# Tuning a minibinder against Aminotransferase IV

The target, Aminotransferase IV from Actinomycetes (possibly a single domain): MAVTDRVLAVLGTGLVDAGRPIVRADDLGLLRGDGIFETLLVRQGAAWLLDEHLERLAGSAVRMDLAVPAPAEWRALVATALGAWPADAEGVLRLVCTRGPEDGGDPTVYAAIAGVPAETRRQRAAGIRVITRSLGLSADFRTTAPWLLGGVKTTSYAVAMAVLRDARRRGVDDVIWLAQDGAVLEGPTATVVWAVGDTLHTIPADTGILEGTTVARLMAEAPGHGFATGIRRGTVDDLYAADGVWLLSSVRGAAAVREIDGRECADAGLTGRVRGALGLT

The starting minibinder, 67 residues long: SELPGTRTDRLAIFIVRIFARRRGLSTERLDRFDDADREYQARVVAGVRAIMRNGLSLEAVREFLAQ

Modelled complex:
């Protein structure tokens, strides 16, 4: 119990009570999932990878044909939210921008901070067990069908939530989406990385996956930590044969995948070096 | 209209930008990408592809960014 355990800052208003209702019932973000967001780790009074997340948010806005605040406005809103968050506490920062109400009123735009869930901390430390599920599309279909919004971080997350509930019912922690032909794509909220020797591989964005900020940071730092890098398609068999497998996301960081569909994944002791490359030791 | 470079190329640009920023190198050549003409964009894509094939070496990134 901290004096401040939730923070809410609204564009144009500033810091408000964390329990304030701020979304109109006719907001298209609520009614249709017509909005975009970013999730960032808060550490030591700062939003980790803020530049990268704002760049991706701007890209999402272009893909959605959505008017969003300028980067300076986002930075000011983030500074307001961080100012109310305890400097020594980790947090989950969410940035949200919706299309707004049906009548053409102002979009809902806010920054919110909450604590890191205990389950996320356990998964960071202990690793995760996952299952695979088919997305039902060919690996390149979302590239040719832009209305499917592959690679866009929309608020339309009902399918992601449904598959994560399925994982929970089966006693596992997470999911890896597969294309119709079995090609590895991504998790509902994470990017897949695997190691073959000292080479870290990740899935090409042409498969319609999100361009992960955490994996981009990892790949950029990898050479300084003795890793080569590759971007290539992979199969579940590639993951089983790998020297390590991780799901990467902003708040959880690099979570070691201990098993996929009940079958153990190898662990060549690389996880500490992977986390070190991210700066998340 | 069709955007130059694949989404994988854009991820690679993103990775190289982070690499450069972390090492104090100018990212201006990469920052202009979306607003540049197609010939410029094609050169950036080709350069970034070469950098990624060669393991993201500091020397290759410096040479590319200095152009």
């Amino acid at each position: 119990m901290a004096v401040t355990d939730r923070v809410l800052a609204v564009l144009g208003t500033g810091l408000v009570d964390a329990g304030r209702p701020i979304v109109r019932a006719d907001d298209l973000g609520l009614l249709r999932g017509d909005g975009i967001f970013e999730t960032l780790l808060v550490r030591q009074g700062a939003a980790w990878l803020l530049d990268e997340h704002l760049e991706r948010l701007a890209g999402s806005a272009v893909r959605m044909d959505l008017a969003v605040p300028a980067p300076a406005e986002w930075r000011a809103l983030v500074a307001t939210a961080l100012g109310a968050w305890p400097a020594d506490a980790e947090g989950v920062l969410r940035l949200v921008c919706t299309r707004g109400p049906e009548d053409g009123g102002d979009p809902t735009v806010y920054a919110a901070i909450a604590g890191v869930p205990a389950e996320t901390r356990r998964q960071r430390a202990a690793g995760i067990r996952v299952i695979t599920r088919s997305l039902g599309l060919s690996a390149d279909f979302r590239t040719t069908a832009p209305w499917l919004l592959g690679g866009v971080k929309t608020t339309s997350y009902a399918v992601a939530m449904a598959v994560l509930r399925d994982a929970r019912r089966r006693g596992v922690d997470d999911v890896i989406w597969l294309a119709q032909d079995g090609a590895v794509l991504e998790g509902p909220t994470a990017t897949v990385v695997w190691a073959v020797g000292d080479t870290l591989h990740t899935i090409p964005a042409d498969t319609g996956i999100l361009e992960g900020t955490t994996v981009a940071r990892l790949m950029a730092e990898a050479p300084g930590h003795g890793f080569a890098t590759g971007i290539r398609r992979g199969t579940v068999d590639d993951l089983y044969a790998a020297d390590g497998v991780w799901l990467l996301s902003s708040v959880r960081g690099a979570a070691a995948v201990r098993e996929i569909d009940g079958r153990e994944c190898a662990d060549a002791g690389l996880t500490g070096r992977v986390r070190g490359a991210l700066g998340l030791t | 209209s069709e955007l130059p470079g694949t989404r994988t190329d854009r991820l690679a640009i993103f990775i190289v930008r982070i690499f450069a920023r972390r090492r104090g190198l100018s990212t201006e050549r990469l920052d202009r990408f979306d607003d540049a003409d197609r010939e410029y964009q094609a050169r950036v894509v080709a350069g970034v592809r070469a950098i990624m094939r060669n393991g993201l070496s500091l020397e290759a990134v410096r040479e590319f960014l200095a152009q």

The binder's first helix lays F14, I15 and I18 on a patch around target A216 and A220. Binder R17 and R21 form salt bridges near target E55, while binder T8 hydrogen-bonds to a target loop at A205 and D206.

Every structure and binding outcome here is computed, and none is measured. Each variant makes substitutions in the working design, the best binder so far.

## I to E at position 15, I to V at position 18

What do an acid and a shorter side chain do over this patch?

Result: The predicted effect is strongly negative. Both isoleucines originally touch target A216 and A220, and the variant cannot be placed reliably. Burying a charge while trimming the packing is a plausible cause.

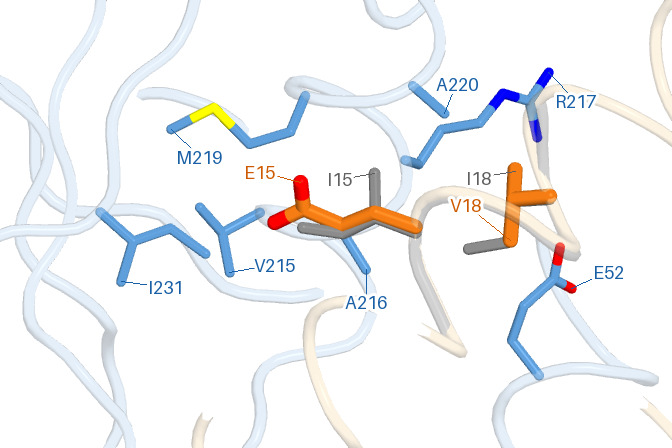
I to E at 15 and I to V at 18, overlaid near target A216 and A220, with old side chains gray, new ones orange and target residues blue. Dashes in these pictures mark polar contacts in a single prediction; the description keeps to bonds found in a majority of the models.

## R to P at position 7, R to M at position 10, L to G at position 11

How does the helix's beginning respond to proline, methionine and glycine?

Result: This variant is far inferior by the score. Binder R7 originally forms a salt bridge with target E211, which L11 rests against and R10 grazes. No dependable binding arrangement remains, perhaps because proline and glycine destabilize helices.

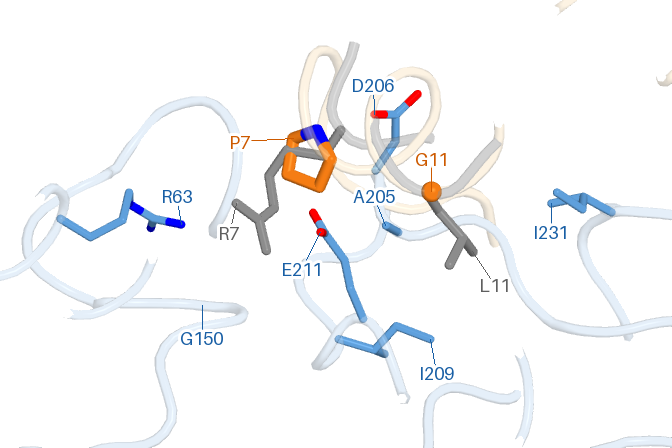
R to P at 7 and L to G at 11, overlaid near target D206 and E211.

## R to Q at position 7, A to E at position 12, F to M at position 14

What follows from removing a positive charge, adding an acid and replacing a ring?

Result: The variant is predicted to bind much more tightly and becomes the working design. Binder R7 sits near the like charge of target R63, whereas Q7 hydrogen-bonds to that arginine and the target G150 backbone. Binder E12 gains contact with target I231. M14 keeps the ring's contacts with target T213 and A216, exchanging E52 for E211. Reduced repulsion may help, but no substitution can be credited alone.

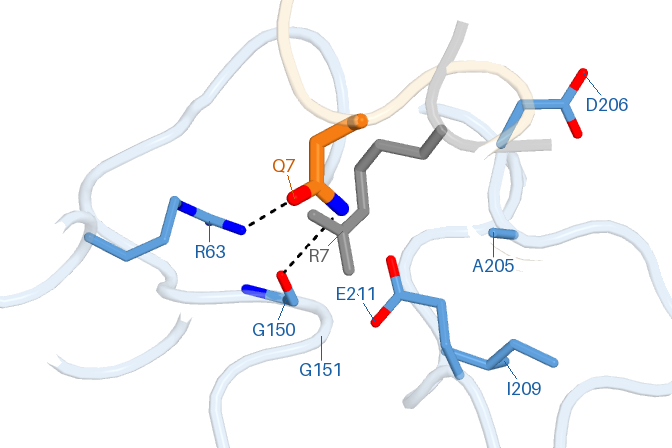
R to Q at 7, near target R63, G150 and E211.

## R to W at positions 17 and 21

Can aromatic rings stand in for these arginines?

Result: Much weaker binding is predicted. Both arginines form salt bridges with target E55, and R21 also pairs with target D51 and E52. The variant finds no reliable placement, probably because tryptophan cannot complement those charges.

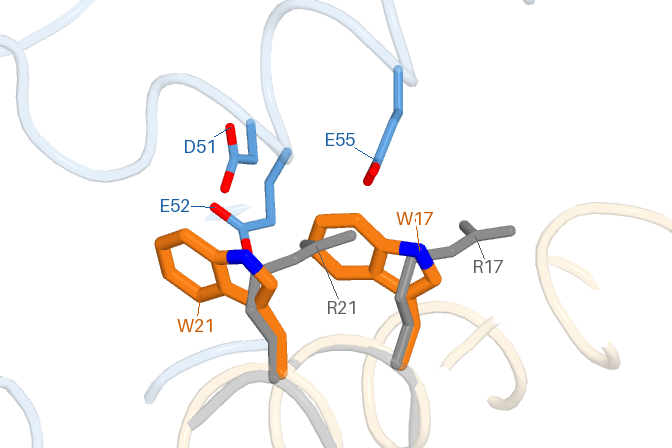
R to W at 17 and 21, overlaid near target D51, E52 and E55.

## E to K at position 12, M to R at position 14, A to R at position 66

What does extra positive charge do?

Result: The predicted effect is negative. Binder K12 still touches target I231, and R66 stays off the interface. R14 gains a salt bridge with target E211 but loses methionine's contact with target T213, suggesting that the charge pair does not repay the lost packing.

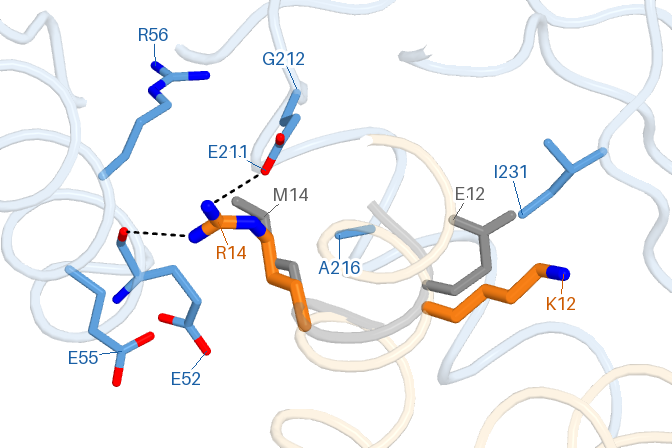
E to K at 12 and M to R at 14, near target E211 and I231.

## S to Y at position 1, M to V at position 14

How do a terminal ring and a short, branched side chain fare?

Result: By the score, they are far inferior. Binder position 1 makes no steady contact either way. V14 keeps target A216 but loses E211 and T213, so its shorter reach is the likelier cause.

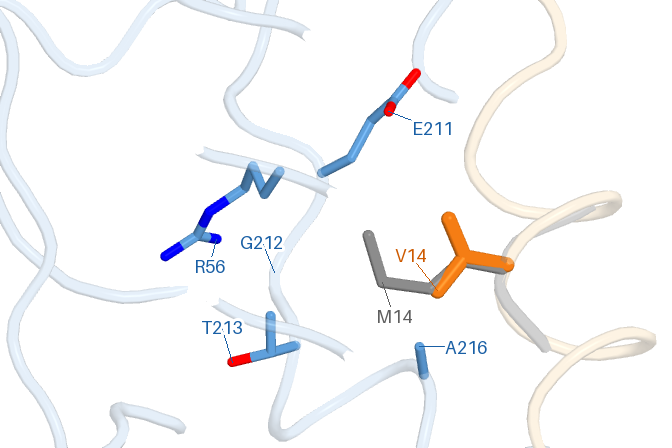
M to V at 14, near target E211, T213 and A216.

## L to K at position 11, E to H at position 12, I to V at position 18

Does the helix accommodate lysine, histidine and valine?

Result: The variant is predicted to bind much more weakly, and its placement is uncertain. In the working design, L11 and E12 touch target I231, while L11 and I18 meet target A216. Adding charge and removing bulk may spoil this nonpolar fit.

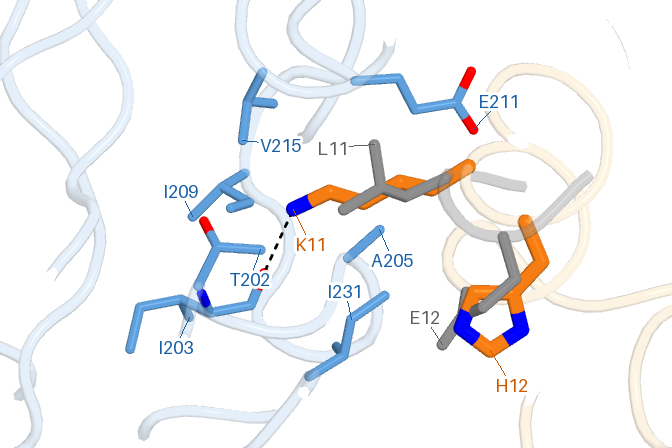
L to K at 11 and E to H at 12, near target E211 and I231.

## R to N at position 21, R to Y at position 22

What if these neighbors become neutral?

Result: The predicted effect is sharply negative. Binder R21 normally pairs with target D51, E52 and E55, and R22 with target E221. Losing those salt bridges could explain why no trustworthy complex emerges.

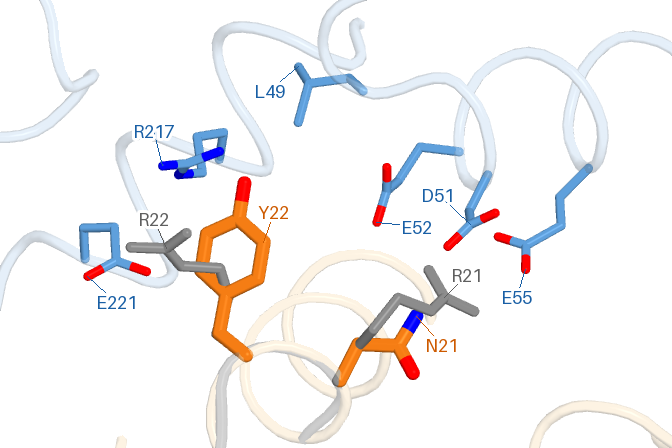
R to N at 21 and R to Y at 22, overlaid near target E52 and E221.

## S to D at position 26, R to E at position 53

Do acids in a loop and the third helix matter?

Result: This variant is superior by the score and becomes the working design. Neither position steadily touches the target, before or after. Elsewhere, binder L3 settles against target G59, V62 and R63, while some first-helix contacts disappear. The contacts do not explain how the substitutions bring this about.

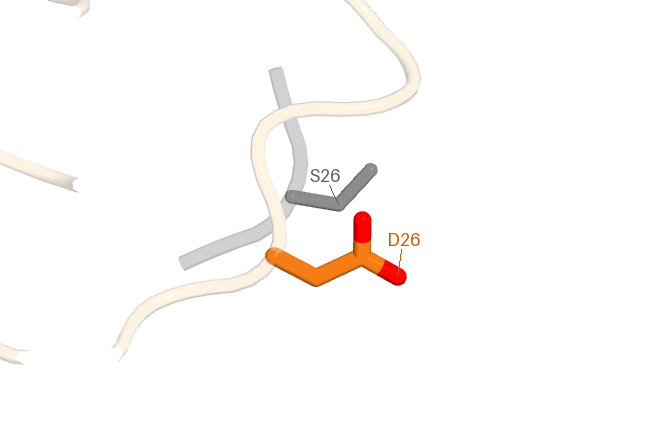
S to D at 26, with no target residue close enough to draw.

## S to D at position 1, I to R at position 18

How do charges at the terminus and within the first helix behave?

Result: Predicted binding is far weaker, with no reliable placement. Binder S1 now touches target V62 in the working design, and I18 nestles among target E52, A216, R217 and A220. Arginine may crowd that space and repel target R217.

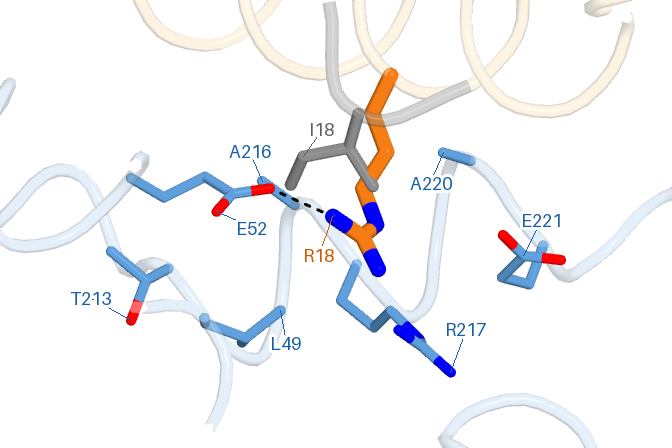
I to R at 18, near target E52, R217 and A220.

## G to Y at position 5, M to L at position 14

Can leucine replace methionine alongside a new loop tyrosine?

Result: The pair is inferior by the score. Binder Y5, like glycine, makes no steady contact. L14 keeps target A216 but trades E211 and T213 for E52, and binder L3 loses its contacts. Side-chain shape may matter here.

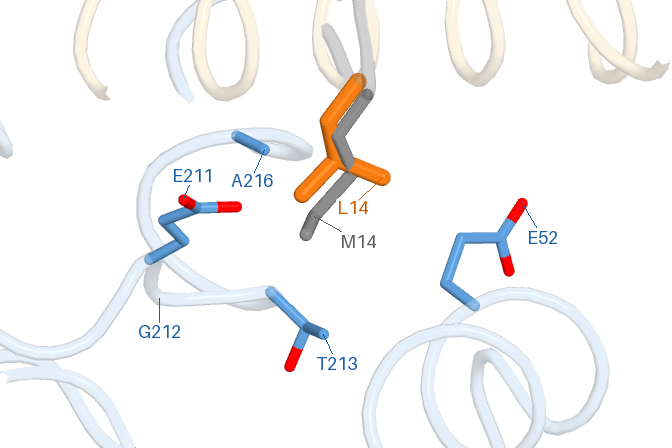
M to L at 14, near target E52, T213 and A216.

## M to F at position 14, I to W at position 18

What happens with two rings at the center?

Result: The predicted effect is heavily negative. Binder M14 and I18 share target A216, while the variant has no convincing placement. F14 fits in the starting design, making tryptophan's bulk the likelier problem.

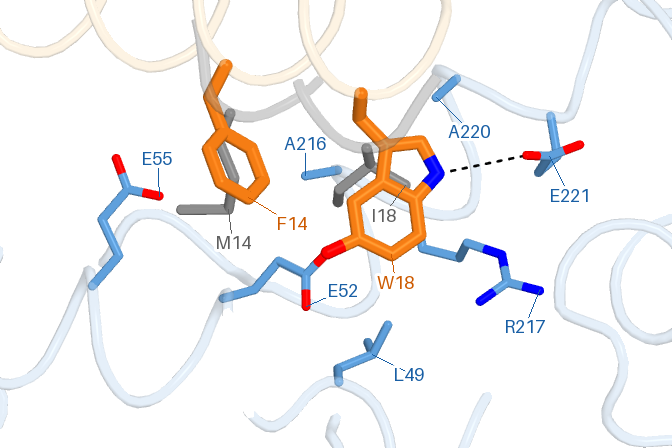
M to F at 14 and I to W at 18, near target A216 and A220.

## Q to H at position 7, R to Y at position 22

Do polar rings suit the helix's ends?

Result: This variant is expected to bind much more weakly. In the working design, Q7 now hydrogen-bonds with target A205, D206, I209 and E211, whereas H7 only brushes the site. Binder Y22 hydrogen-bonds to target R217 but gives up the salt bridge with target E221. Either loss could contribute, as could binder L3 disengaging.

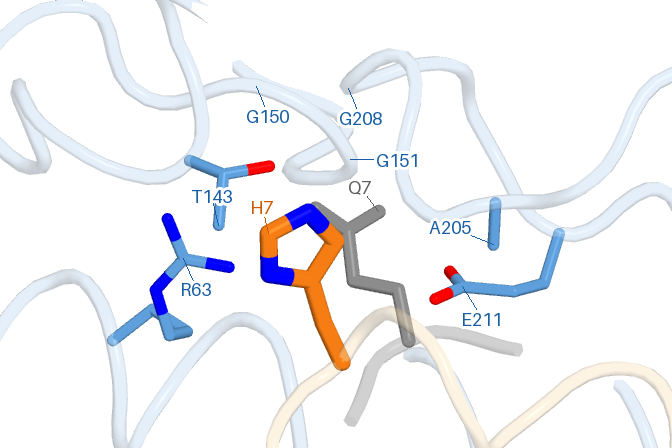
Q to H at 7, near target R63, A205 and E211.

## Q to D at position 7, L to Y at position 11

How does the target loop receive an acid and a tyrosine?

Result: The combination is greatly inferior by the score. Binder D7 loses glutamine's hydrogen bonds and probably repels nearby target E211. Y11 keeps leucine's contact with that residue and adds a hydrogen bond to the target G212 backbone, but binder L3 lets go.

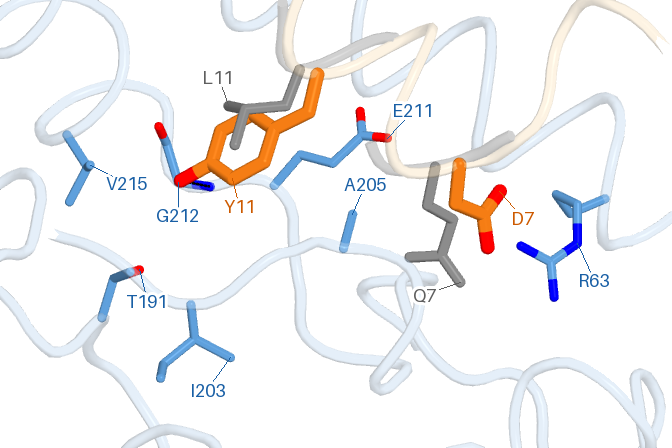
Q to D at 7 and L to Y at 11, near target E211 and G212.

## L to Q at position 11, M to Y at position 52

What do an amide and a third-helix ring contribute?

Result: Their predicted effect is strongly negative. Binder Q11 keeps target E211 and gains a hydrogen bond to the target G212 backbone. Y52 rests on target I231, which methionine only grazes. Binder L3 loses its contacts, though that does not clearly explain so large a drop.

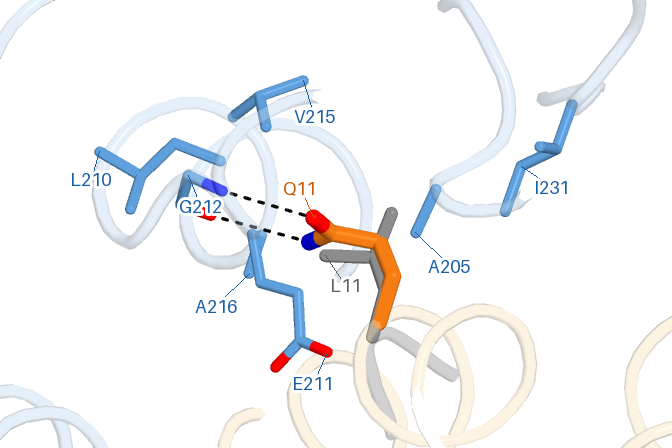
L to Q at 11, near target E211 and G212.

## What this target wants

The best design overall: SELPGTQTDRLEIMIVRIFARRRGLDTERLDRFDDADREYQARVVAGVRAIMENGLSLEAVREFLAQ

It carries Q7, E12, M14, D26 and E53, and is predicted to bind much more tightly than the start, with a confidently modelled interface.

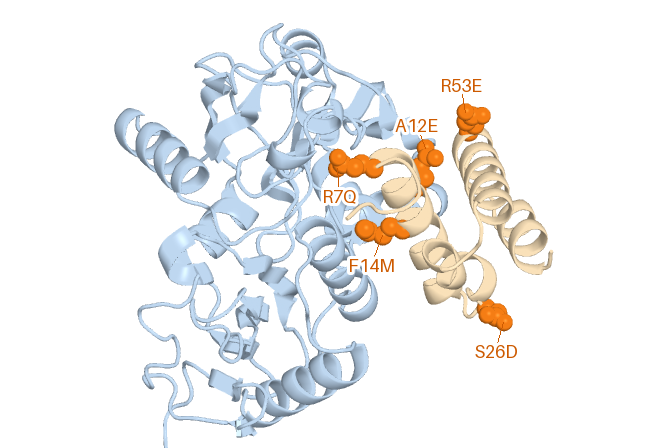
The final complex, with the target pale blue, the binder pale orange and substituted side chains as orange spheres.

The predictions favor a helix with moderately sized nonpolar side chains: leucine at binder position 11, methionine at 14, and isoleucines at 15 and 18 over target A216 and A220. Neutral Q7 and T8 hydrogen-bond to the target loop around D206, while binder arginines 17, 21 and 22 meet target acids. Binder L3 adds packing near target V62, and the acids at 26 and 53 appear to help indirectly.

Most substitutions come in groups, so individual preferences are inferences. Still, the predictions favor avoiding charges or oversized rings in the nonpolar center, helix breakers in the first helix, and removal of the arginines at 17, 21 and 22.